# Shaping a minibinder for a Fibrobacter DUF3846 protein

The site on this DUF3846 domain-containing protein, from an unclassified Fibrobacter, posed a mixed chemical problem. Much of it lay in loops, where nonpolar side chains sat among charged groups and exposed backbone. A binder had to cover the greasy patches while giving polar atoms new partners for the water they lost.

Target sequence: MKIKAFLIDVIGGNSRVVEIENKLEDYYRELHCELIDIQSRKVGKKVFDIICDDEGLMKEDNKISAIDNLGAPMFVGNLLVVNCKDGVETGLEDDEIEYVRERVQKLCTRNFPEGYEMLTQVEYC

Starting minibinder, 85 residues: PNLSTKRERLIYLLSKIMEKAGGNAKIAIDRYVDLIGQEALTEELKEELKEKAYEAGSDLEKIQEIAEEFFKERGLPLPVLDYLQ

Predicted structure:
């Protein structure tokens, strides 16, 4: 069963909606990993589930992909943003896609002056 | 945990890295410095910070103090995400 997720693509540089099957192989492919973690977070004022590489913090080349309102890192590596209804990960609706897209920002840094996209306004629930 | 300040959030992040490193302070420091220096530190500066921080062992507060002083000496807030677009 395919669902819509929002991919934060710090590896490929193209954050976008993707359609994935709700199965591990699709998560591994998009996240470039072999073990996932799922964390609920606020993005802005709405709660989503964020799927990430469970081992991402231990990898040397992972870019910061999400920051909080203080600019502190929340996640590294590619992310899949999905909805969660009644304890089950579900696809994003169109308004949720636009809500997340509006909070993806291209940020420039000294080491990345051209900038890259990351998810902003991420907070603990 | 109380995560209302940037320092508290960074120490929490460091604690998660230390757990993932199995308590190996050198590995945890390496990963933490690579992460917090990602936006603005050269590889040489990252290595310099790592060497200074190794002296703290697994003392999370001391590691963070060393990192904060290192960035302050260079006129950088920690963490640094330059919002210039």

All structures and outcomes here were computed predictions, with no binding experiments behind them. Each step mutated the template, the best design up to that point, and was judged against it. Mutated positions always refer to the binder.

## Step 1. Position 35

L to F at position 35 was predicted to be very harmful. The leucine, in helix 2, had rested against target I64. The mutant could not be placed reliably on the target, so no contacts explained the loss, and leucine stayed.

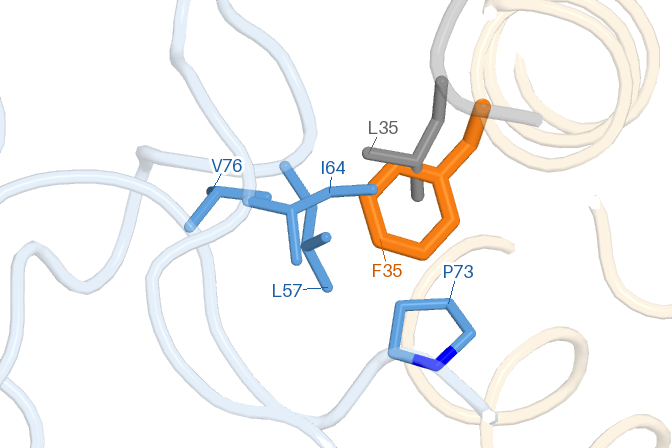
L to F at position 35, with the old side chain in gray, the new one in orange and target L57, I64, P73 and V76 in blue. Dashes in these pictures mark polar contacts in a single prediction; the description keeps to bonds found in a majority of the models.

## Step 2. Position 6

K to L at position 6 was predicted to be helpful and entered the template. In helix 1, lysine had touched target L70 and hydrogen-bonded to its backbone. Leucine gave up that bond but covered both L70 and A72, while binder E39 gained contact with target F112. Either added contact may have contributed.

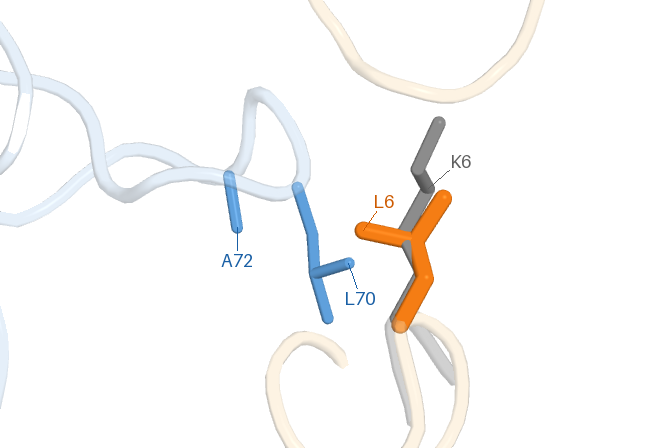
K to L at position 6, beside target L70 and A72.

## Step 3. Position 84

The prediction for L to I at position 84 was neutral, and the template kept leucine. This tail residue traded a backbone hydrogen bond with target C108 for packing against target L107, which binder Y83 stopped touching. Gain and losses plausibly cancelled.

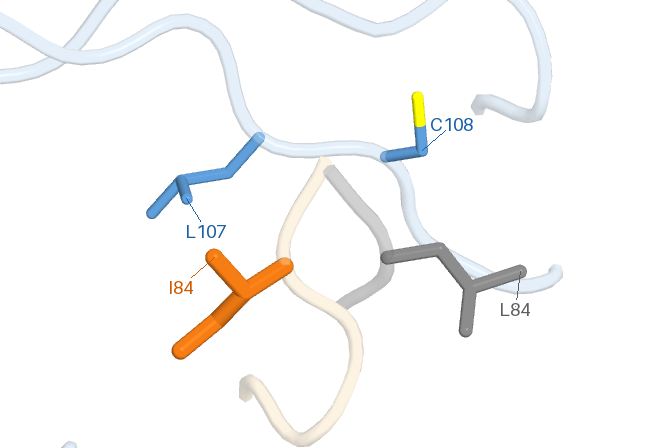
L to I at position 84, near target L107 and C108.

## Step 4. Positions 35, 39 and 84

Together, L to I at position 35, E to P at position 39 and L to T at position 84 were predicted to be helpful. All three were carried forward.

Isoleucine kept leucine's contacts with target I64 and P73 and added V76, suggesting that its branched shape suited this nonpolar patch. In the following loop, proline gave up glutamate's contacts with target F112 and Y116 but met I64, and backbone bonds to target T109, R110 and N111 were present. Its ring may have steadied the loop. Threonine lost the backbone bond to target C108. No single mutation could be credited.

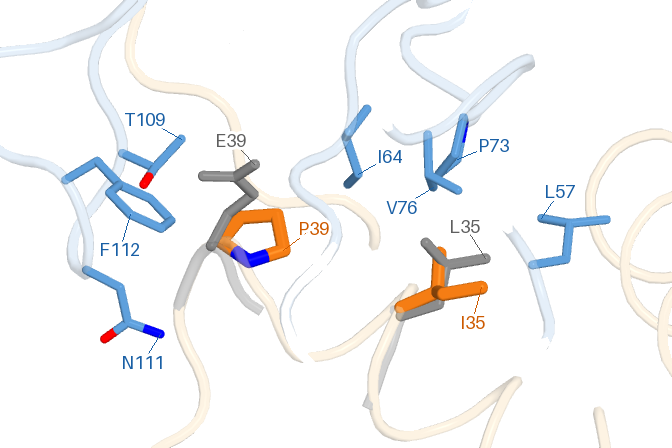
E to P at position 39 and L to I at position 35, with target I64, P73, V76, T109 and N111.

## Step 5. Position 39

P to M at position 39 was predicted to be harmless but no improvement, so proline stayed. Methionine preserved the backbone bonds and reached target F112 and Y116, while binder Q38 lost touch with F112. The extra aromatic contact apparently added little.

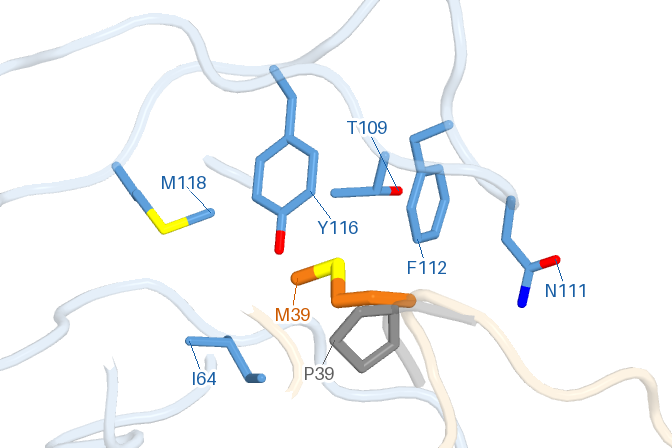
P to M at position 39, among target I64, T109, F112 and Y116.

## Step 6. Positions 6, 41 and 82

L to Y at position 6, L to Y at position 41 and D to Y at position 82 left predicted binding about level and were not kept. Binder Y6 covered target L70 and A72, and binder Y41 retained a backbone bond to target N111. Where aspartate had only grazed the surface, Y82 lay against target I67, G71, L107, T109 and M118. However, binder P79, L81 and Y83 lost their contacts with G71, I67 and L107, so the ring may largely have replaced its neighbours' packing.

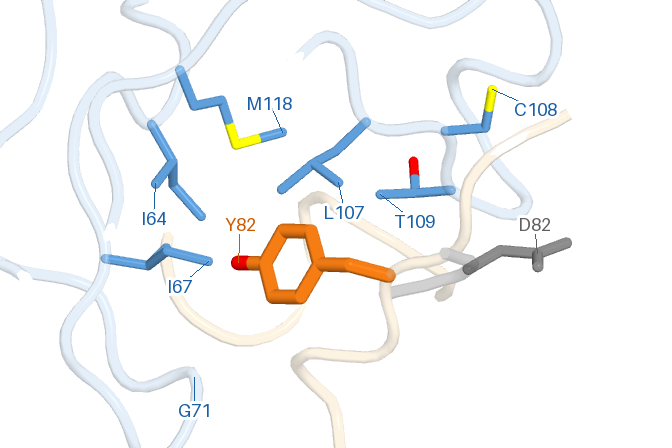
D to Y at position 82, with target I67, G71, L107, T109 and M118.

## Step 7. Position 40

A to N at position 40 was computed to be harmless, leaving the template unchanged. Like alanine, this loop asparagine leaned on target R110, and it added a hydrogen bond to that residue's backbone. The bond perhaps only repaid the cost of removing water from the amide.

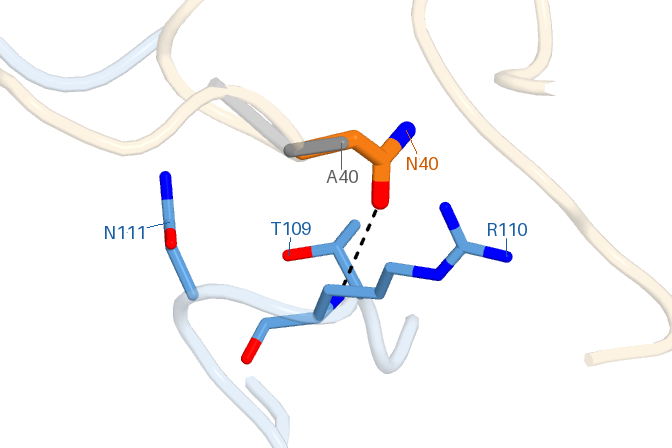
A to N at position 40, beside target T109, R110 and N111.

## Step 8. Positions 9, 38 and 40

The combination of R to N at position 9, Q to L at position 38 and A to E at position 40 was predicted to be severely harmful and was dropped. Arginine in helix 1 had formed salt bridges with target D68 and E123, whereas the short, neutral asparagine hydrogen-bonded to D68 and touched target Y124. Glutamine at the end of helix 2 had bonded to the backbone of target N62 and I64, which a leucine side chain cannot do. Binder L38 and E40 merely brushed target R110 in a shifted pose. Losing the polar anchors was a likely cause, though the mutations were not separated.

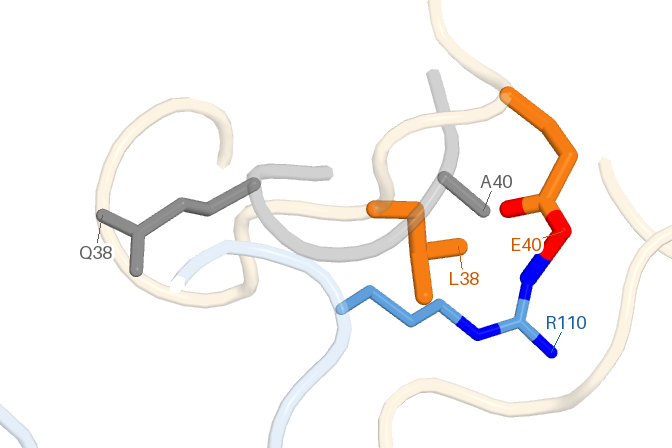
Q to L at position 38 and A to E at position 40 near target R110, with the old binder overlaid on the new pose.

## Step 9. Position 6

L to V at position 6 made no appreciable predicted difference and was set aside. The template's leucine touched target A72, while valine touched target L70 instead. Either contact with this loop seemed adequate.

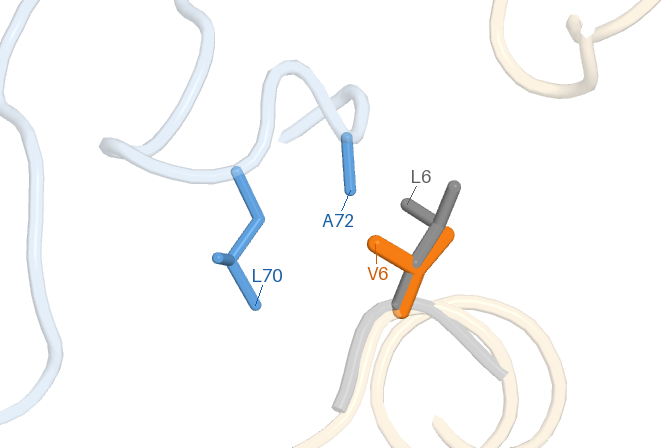
L to V at position 6, with target L70 and A72.

## Step 10. Position 82

D to E at position 82 was predicted to be harmless, and aspartate remained. Both acids sat at the fringe of the interface, scarcely reaching target C108, so the extra methylene probably had little to act on.

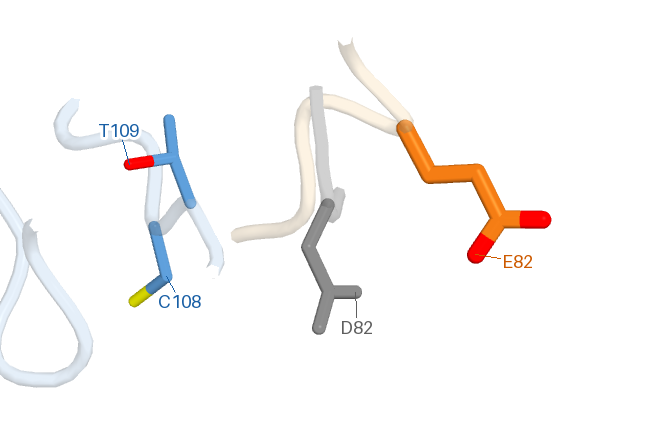
D to E at position 82, near target C108 and T109.

## Step 11. Position 6

With L to R at position 6, predicted binding held steady, and leucine was retained. Arginine exchanged packing on target A72 for a hydrogen bond to the backbone of target L70. Lysine had offered the same charge and bond, so a simple preference for nonpolar residues could not explain step 2. The contacts left that difference unresolved.

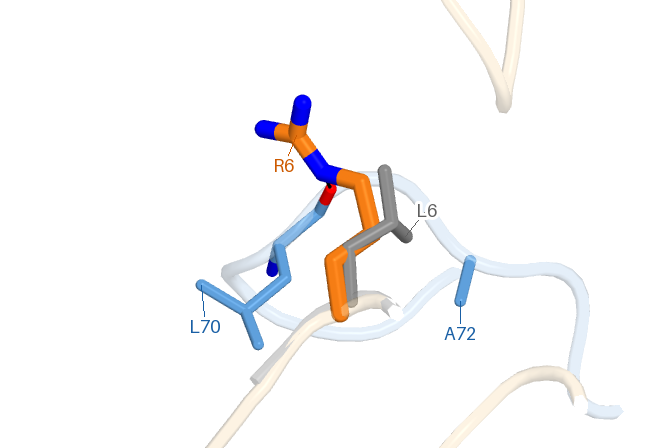
L to R at position 6, next to target L70 and A72.

## Step 12. Positions 9, 35 and 40

R to Q at position 9, I to F at position 35 and A to Y at position 40 were jointly predicted to be very harmful, and none was kept. Glutamine hydrogen-bonded to target D68, but both of arginine's salt bridges were gone. Phenylalanine retained isoleucine's contacts and added target L57, while tyrosine lay on target T109 instead of R110. The lost charge echoed step 8, and phenylalanine had fared badly alone in step 1, so either could have been responsible.

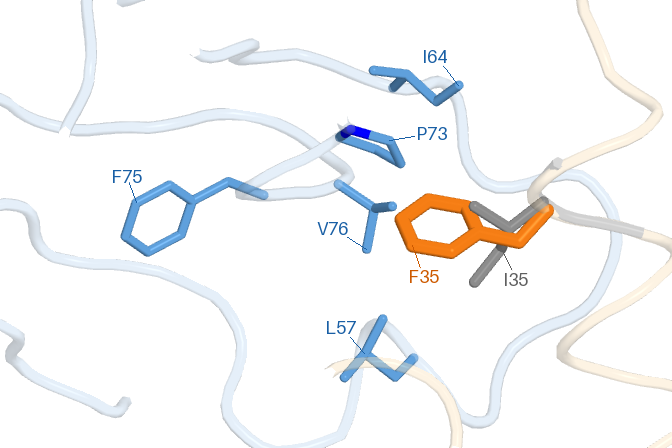
I to F at position 35, among target L57, I64, P73, F75 and V76.

## Step 13. Position 40

A to V at position 40 came out as harmless in the prediction and was not adopted. Valine rested on target R110 just as alanine had, and its extra bulk found no new partner.

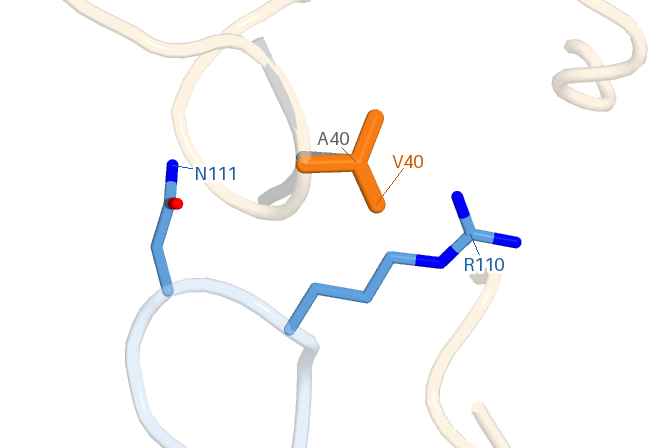
A to V at position 40, beside target R110 and N111.

## Step 14. Position 39

P to L at position 39 was predicted to be neutral, so the template stood. Leucine added contacts with target F112, Y116 and M118, while binder Q38 lost F112. Proline, methionine and leucine all made the same backbone bonds, which suggested that the main chain mattered more here than side-chain size.

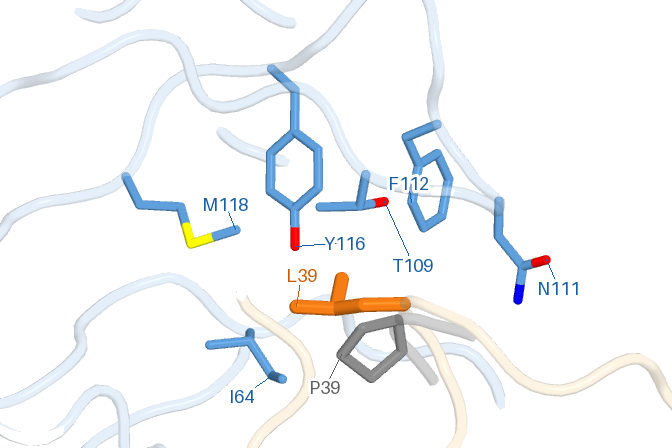
P to L at position 39, with target I64, T109, F112, Y116 and M118.

## Step 15. Positions 10, 17 and 38

For L to I at position 10, I to L at position 17 and Q to W at position 38, the predicted effect was strongly harmful, and the set was discarded. In helix 1, binder L10 had skimmed target A72 and P73, and binder I17 had touched target L57. The mutant gave no trustworthy binding geometry. Replacing glutamine's backbone-binding amide with a bulky indole was the most drastic change and a plausible cause, but the other mutations could not be cleared.

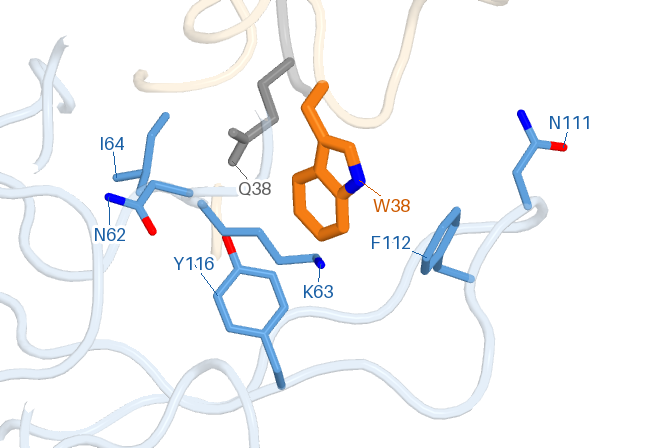
Q to W at position 38, near target N62, K63, I64 and N111.

## Step 16. Position 79

P to S at position 79 was predicted to be helpful and joined the template. Proline had sat against target G71, whereas serine hydrogen-bonded to the backbone of target L70. Unlike proline, serine can donate hydrogen bonds, and it may also have let the tail settle more freely. Elsewhere, binder E43 gained a bond to target N111, and binder Q38 switched its backbone bond from N111 to target R110, so the benefit need not have been purely local.

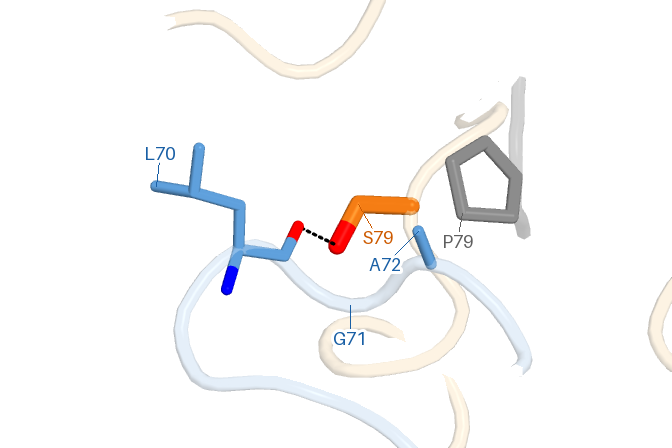
P to S at position 79, alongside target L70, G71 and A72.

## Step 17. Position 12

Y to V at position 12 was predicted to be harmless, and tyrosine stayed. Its ring, on helix 1, had lain against target Y124, which valine hardly reached. That aromatic contact appeared dispensable.

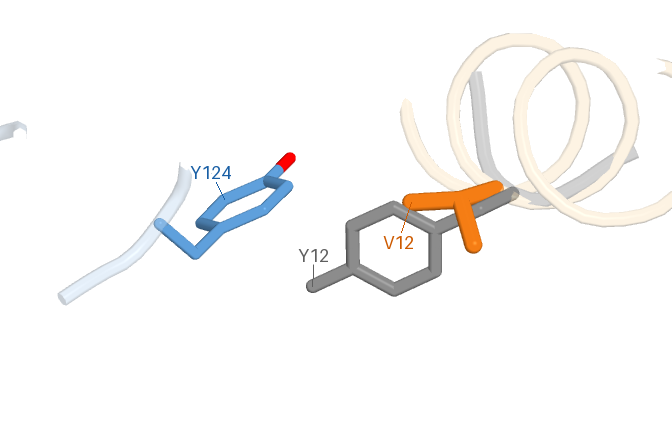
Y to V at position 12, with target Y124.

## The resulting design

The best design came from step 16 and was predicted to be far better than the start. It carried L6, I35, P39, S79 and T84.

Final sequence: PNLSTLRERLIYLLSKIMEKAGGNAKIAIDRYVDIIGQPALTEELKEELKEKAYEAGSDLEKIQEIAEEFFKERGLPLSVLDYTQ

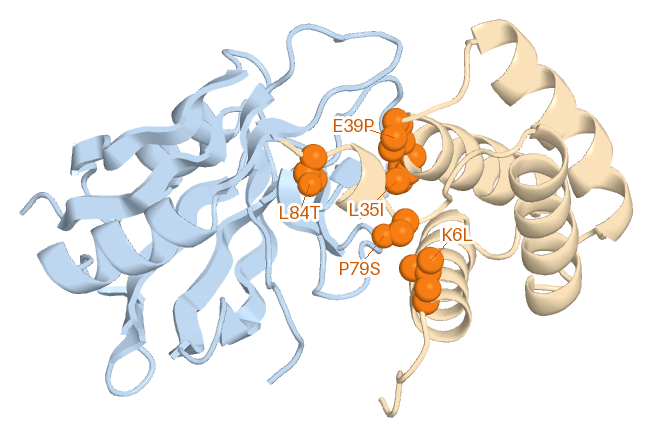
The final complex, with the target in pale blue, the binder in pale orange and side chains differing from the start as orange spheres.

## What this target wanted

The predictions favored a compact nonpolar contact flanked by polar anchors. At binder position 35, that meant a branched aliphatic residue against target I64, P73 and V76. The likely anchors were binder R9, pairing with target D68 and E123, and binder Q38, bonding to the backbone of target N62 and I64, although neither was mutated alone. Binder K20 and R31 supplied further, untested salt bridges to target D54 and E60.

The favored design also satisfied target backbone through serine at position 79 and the main chain at position 39, where proline, methionine and leucine served equally. Position 6 did better with leucine than lysine, yet accepted valine or arginine. Extra bulk at positions 39, 40 and 82 brought no predicted gain. The predictions argued against phenylalanine at position 35, and against combinations that removed the positive charge at position 9 or the amide at position 38.